Interviewer: What stands out at this site?

Designer: A cysteine on a target helix, amid hydrophobic side chains. The target is an alanine racemase C-terminal domain-containing protein from Nitrospira sp. SCN 59-13. All structures here are modelled, and each effect comes from comparing computed interfaces, not measurements.

Interviewer: The target sequence is MQAPELQPILTWKTTIAHMHTIPPGSSVSYNRTFIASRQTRVGVLPVGYADGYNRLLSNRGQVLIGGQRVPVIGRVCMDMTMVDTTDVQGVKVGQEVILIGQQGSERITAADLATWQQTIPYEILCAIGPRVPRRYRPLSAPADRAS

The starting 94-residue minibinder is QTIPEVFAEAYQPRLDELAEAAESDEEAAEDYAQLQIESKNYTEVAEILEEEGVLKDAEEFEGLSNSERIRRLLEAMGKSPEFQEMLENYEIVN

The predicted pose of the binder on its target:
Amino acid sequence: MQAPELQPILTWKTTIAHMHTIPPGSSVSYNRTFIASRQTRVGVLPVGYADGYNRLLSNRGQVLIGGQRVPVIGRVCMDMTMVDTTDVQGVKVGQEVILIGQQGSERITAADLATWQQTIPYEILCAIGPRVPRRYRPLSAPADRAS
Amino acid sequence: QTIPEVFAEAYQPRLDELAEAAESDEEAAEDYAQLQIESKNYTEVAEILEEEGVLKDAEEFEGLSNSERIRRLLEAMGKSPEFQEMLENYEIVN
């Protein structure tokens, strides 16, 4: 059933590393899983499945840019993900992108990613492994934590 | 044998299969890279849960499929004070 109400503290964010425009009929990734139906302004994020942003989010995920939900387009690559920023005004390289967290009145949660990937929120937390092990493993983590 | 070792060993046959296929198949190469990351993350979660005492007995994972092992790991994360605090520092919004 539905879990108790939680306010998200987990935040995962990045910035737009590159932007370019593609014409109708163009694709943004290998295997052509996304074909632009209109002139499309593509934002390139330096986050990929090597960082825990699962390939299953390809063409299914959303991010927040400028306080708006922005769709992931094409395949999530090892080190980058592309998003359609066409409907967001004033978007530029270096702009904040929220993968998990709040921006303005919009929010994306681990539960949202889990829904898009057809899994549960604990797996999303697991996928962001470096943050989790680093919290529990400072330079002398086992001794400090165990005591 | 520790619980993290059970998880690392459980993924090795699929990793080996994908590593071989990746030599000639780009999709397999991407699957391999992602599974390496998943295997590492599951192993690290298992380490934390064993250190907390939430998981104690590697024998409870014997004979399970990998999906059953993962499901049990994720359920154990829900009983972990450390992982519960990360999620429960969120207030759930109706």

How do they meet?

Designer: Binder helix 2 runs from target R55 and Y49 to that cysteine, C126, while helices 3 and 4 cover target Y122 and L125.

Interviewer: What does the binder swap E38Q do?

Designer: It ranks better and becomes the parent sequence. The helix 2 glutamate only grazes target N54, and glutamine also brushes target E123. Removing a negative charge near that acid plausibly eases repulsion.

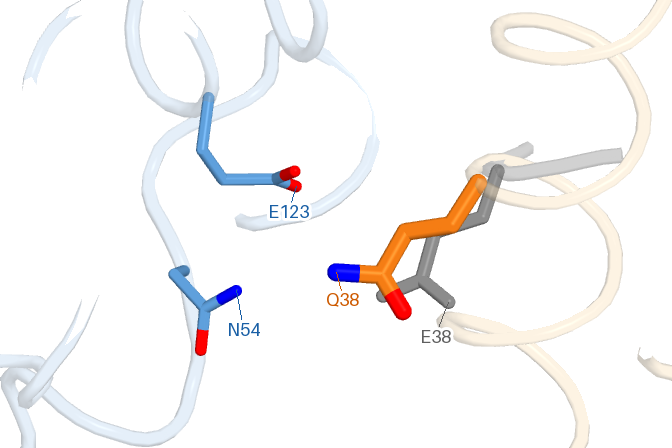
E38Q near target N54 and E123, with the old side chain gray, the new one orange and target residues blue. The close-ups each come from a single predicted structure, whose polar contacts are dashed; the discussion ignores those that don't recur across predictions.

Interviewer: And Y42L+V45T, on the same helix?

Designer: Computed binding goes up, so both swaps stay. Leucine keeps the tyrosine's contact with target C126 but gives up its hydrogen bond to E123, while threonine lets go of C126 and P130. Binder E75 and K79 now reach target Y122, and F83 reaches L125. Less bulk may let the helices resettle, though neither swap is isolated.

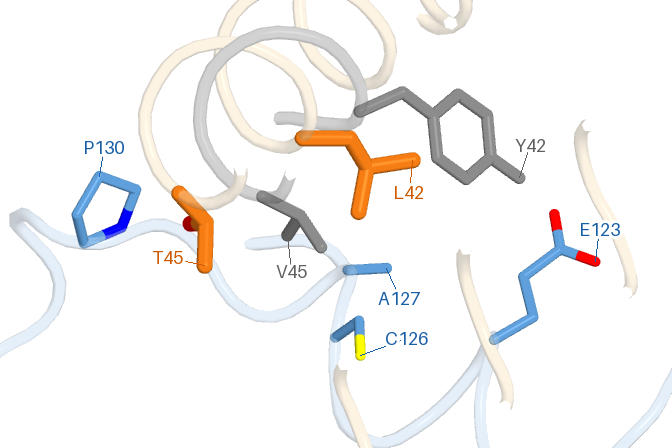
Y42L+V45T with target E123, C126, A127 and P130.

Interviewer: What about L87M+V93E?

Designer: That mutant is predicted to bind more weakly. In helix 4, position 87 trades target L125 and a backbone bond to R137 for L10 and G129. In the tail, glutamate keeps target K13 but loses valine's contact with R135 and backbone bond to P133. Either loss could matter.

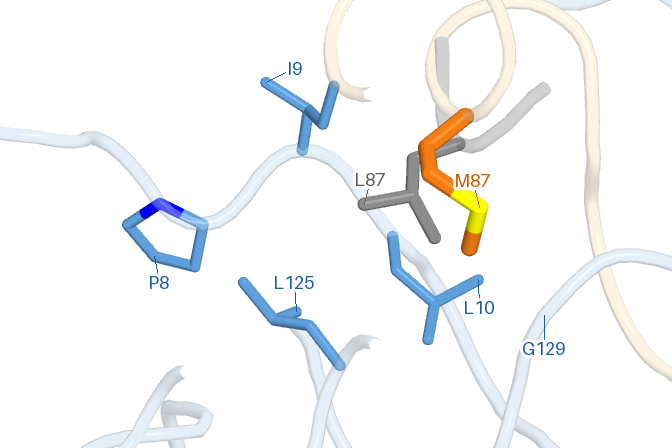
L87M among target P8, L10, L125 and G129.

Interviewer: How does R71Y+F83Y fare?

Designer: It ranks worse. In helix 3, tyrosine rests on target I120, which arginine hardly reaches. Binder Y83 hydrogen-bonds to the target's L125 backbone but loses phenylalanine's contact with C126. A hydroxyl may suit that greasy patch poorly, though the swaps share the result.

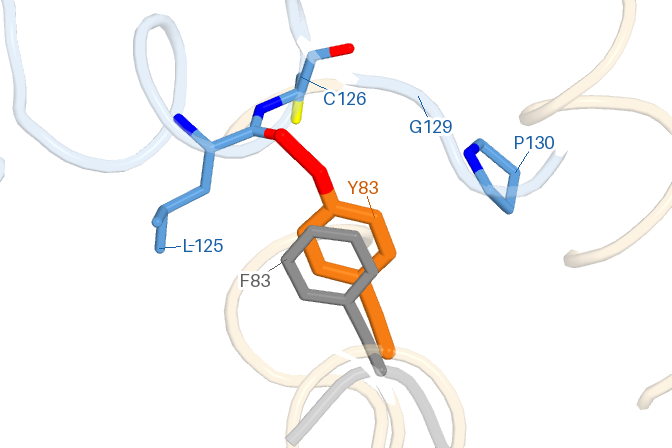
F83Y beside target L125 and C126.

Interviewer: And D57S, in a binder loop?

Designer: It is expected to hurt. Neither residue holds a target contact, yet binder E75 and K79 leave target Y122, and F83 leaves L125. Local contacts don't explain this; perhaps aspartate helps position helix 3.

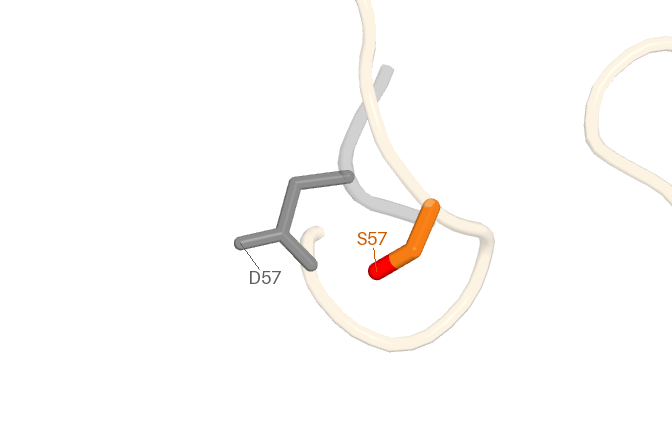
D57S, with the old binder laid onto the new pose and no target residue close enough to draw.

Interviewer: What happens with A21L+E82F?

Designer: Computed binding is about level. Position 21, in helix 1, stays clear of the target. Phenylalanine 82 finds target P130, which glutamate misses, and binder E47 pairs with target R131. Lost contacts at target Y122 and L125 may offset that.

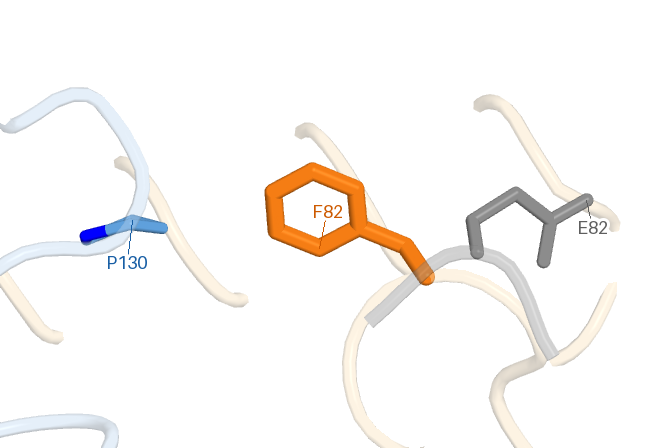
E82F beside target P130.

Interviewer: Back in helix 2, Q34Y+L42V?

Designer: The pair is expected to reduce affinity. Tyrosine keeps glutamine's contacts with target Y49, N54 and R55 and adds G52, but drops the hydrogen bond to R55's backbone. Valine, like leucine, touches target C126. The lost bond or valine's weaker taste for helices could be responsible.

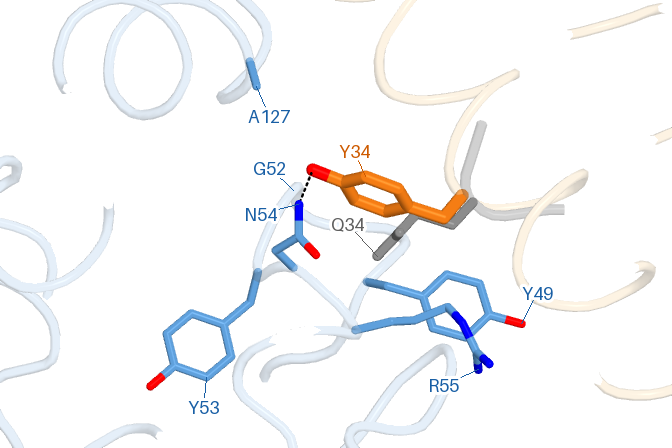
Q34Y among target Y49, G52, N54 and R55.

Interviewer: What does M77F+Q84L change?

Designer: The ranking barely moves. In helix 3, phenylalanine adds target L125 to methionine's contact with C126. However, position 84 loses target P8, and binder L87 comes off L125, so the gains and losses may cancel.

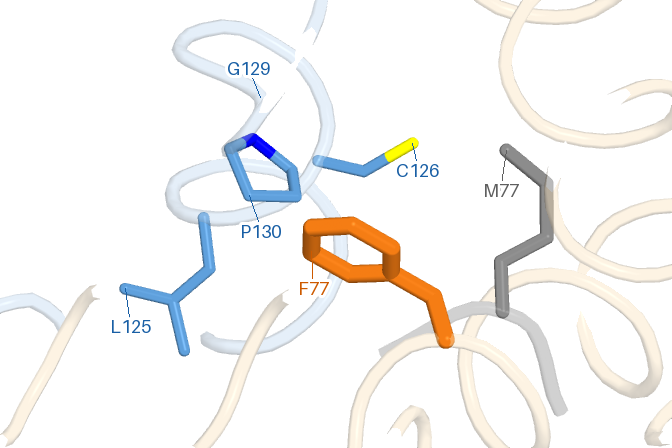
M77F beside target L125 and C126.

Interviewer: And L74K+L87I?

Designer: It is predicted to bind far more weakly, with no reliable bound structure. In the parent sequence, L74 lies against target E123 and C126, and L87 against L125. Burying lysine's charge could be costly, as could a branched isoleucine in helix 4, but I can't separate them.

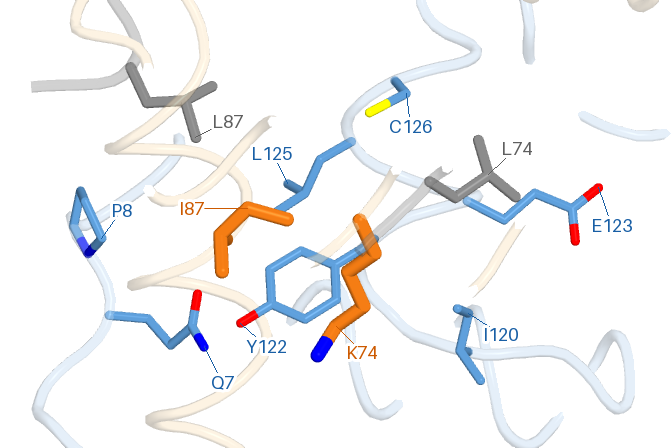
L74K+L87I laid onto the earlier pose, near target Y122, E123, L125 and C126.

Interviewer: How about D31Y+N41H?

Designer: Computed binding falls sharply, and the placement is uncertain. Tyrosine cannot make binder D31's salt bridge to target R55. Histidine also puts a ring where the compact N41 meets target P130, possibly crowding that loop.

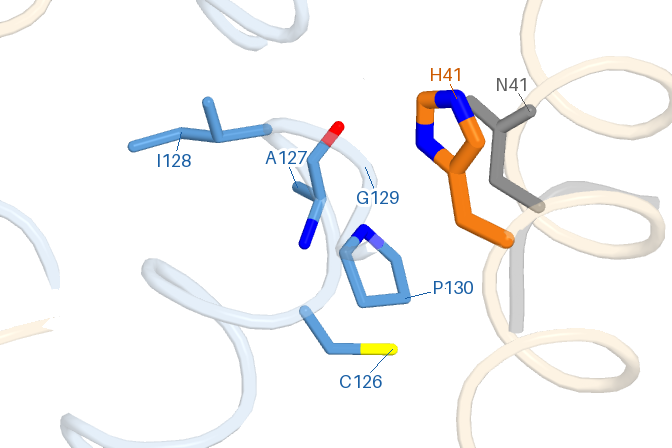
N41H near target C126, A127, G129 and P130.

Interviewer: What comes of I37L+R71M?

Designer: It ranks worse. Leucine touches target Y49 and A50 just as isoleucine does, and methionine loses arginine's faint contact with target I120. Such small differences leave the drop unexplained.

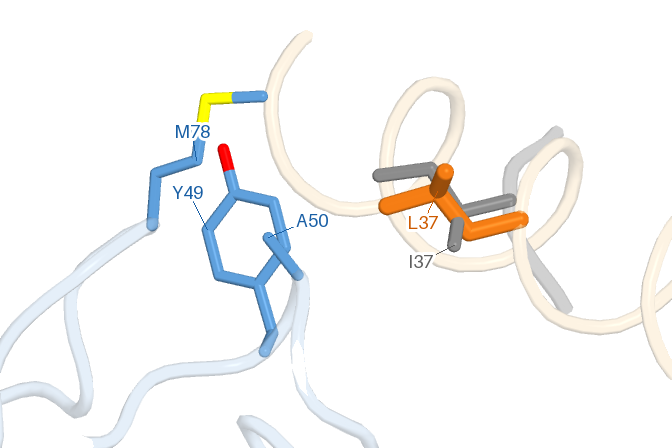
I37L near target Y49, A50 and M78.

Interviewer: And N41Y+V93Q?

Designer: That is expected to hurt badly, and the model finds no convincing arrangement. Tyrosine is much larger than the asparagine beside target P130, while glutamine replaces the valine lying on target K13 and R135. Both mutants with a ring at 41 fare poorly, suggesting limited room, though each carries another swap.

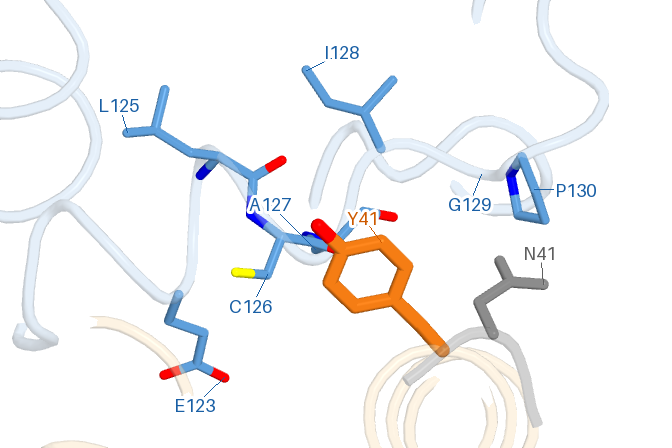
N41Y laid onto the earlier pose, near target C126, A127, G129 and P130.

Interviewer: What does E82F do alone?

Designer: Predicted binding is essentially unchanged. The ring again reaches target P130, while binder E75, K79 and F83 lose their contacts with target Y122 and L125. It appears to exchange one patch for another, and the earlier A21L probably contributes little.

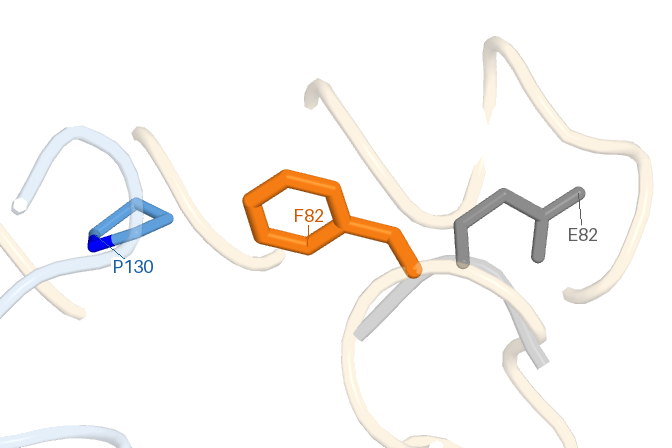
E82F on its own, beside target P130.

Interviewer: What about E30F+V93I?

Designer: It ranks about the same. At binder position 30, phenylalanine gives up glutamate's hydrogen bond to target Y49, keeps R55 and meets the target's own Y30. Isoleucine preserves valine's contacts with target K13, R135 and P133, as befits a similar branched side chain.

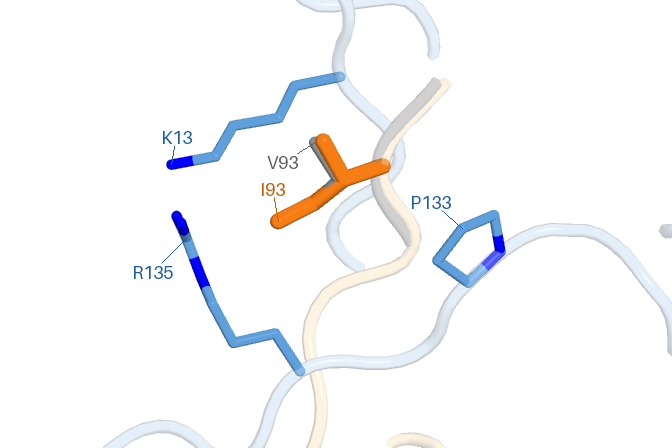
V93I with target K13, P133 and R135.

Interviewer: And E30L+I37A?

Designer: It is predicted to bind much more tightly and becomes the parent sequence. Leucine also exchanges the bond to target Y49 for contact with target Y30, keeping R55. Alanine retains Y49 but releases A50. Binder Q38 now hydrogen-bonds to target N54, and N41 to the A50 backbone. The smaller residue at 37 may let helix 2 sit closer, but the credit belongs to the pair.

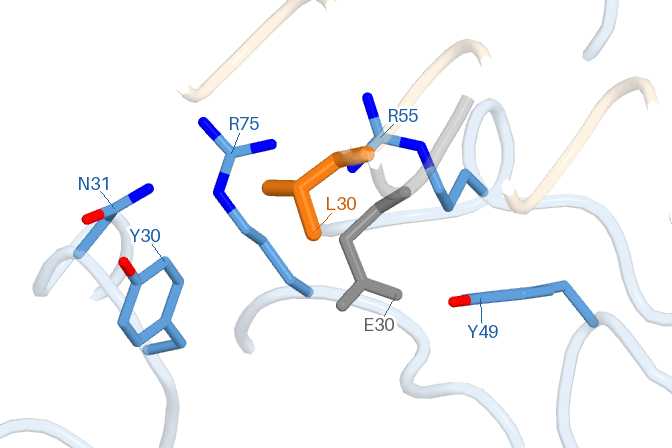
E30L among target Y30, Y49, R55 and R75.

Interviewer: What does T43I+L87M do?

Designer: Computed binding holds steady, so neither swap is kept. Position 43 makes no lasting contact with either residue. Methionine retains leucine's contacts with target L10 and L125, adding P8 and a backbone bond to R137. This hints that V93E drives the earlier L87M+V93E drop, although the parent sequence differs.

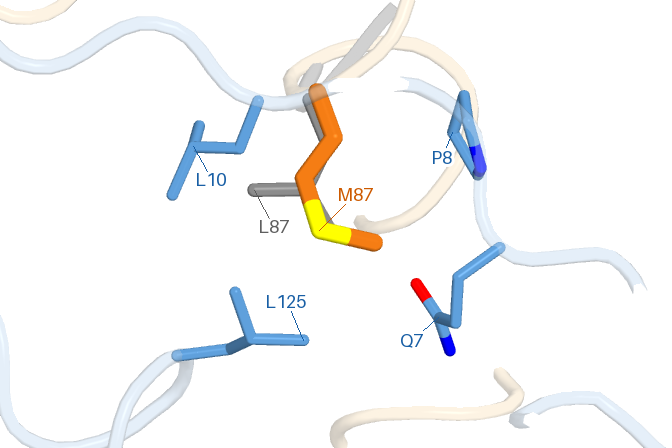
L87M with target P8, L10 and L125.

Interviewer: Which design comes out on top?

Designer: The one carrying E30L+I37A+E38Q+Y42L+V45T, which ranks far better than the start and has a confidently predicted interface. Its sequence is QTIPEVFAEAYQPRLDELAEAAESDEEAALDYAQLQAQSKNLTETAEILEEEGVLKDAEEFEGLSNSERIRRLLEAMGKSPEFQEMLENYEIVN

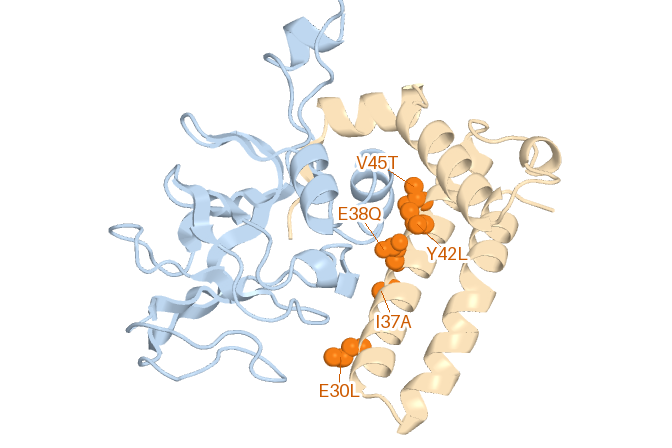
The final complex, with the target pale blue, the binder pale orange and side chains that differ from the start as orange spheres.

Interviewer: So what does this target want?

Designer: Along binder helix 2, the predictions favor acids at 27 and 31 facing target R55, and leucine at 30, against target Y30, paired with alanine at 37, against Y49. They favor glutamines at 34 and 38 for hydrogen bonds around target R55, N54 and E123, and a compact asparagine at 41 bonding to the backbone of A50 and A127.

Around target L125 and C126, they favor hydrophobic binder residues at 42, 74, 77, 83 and 87, with threonine at 45. The binder's tail pairs through its backbone with the target around K13 and R135, with I92 tucked against W12 and valine or isoleucine at 93.

They argue against an acid at 38 and serine at 57. More tentatively, since these swaps come in pairs, they disfavor rings at 41, lysine at 74, tyrosine at 31, 34 or 83, and polar residues at 93.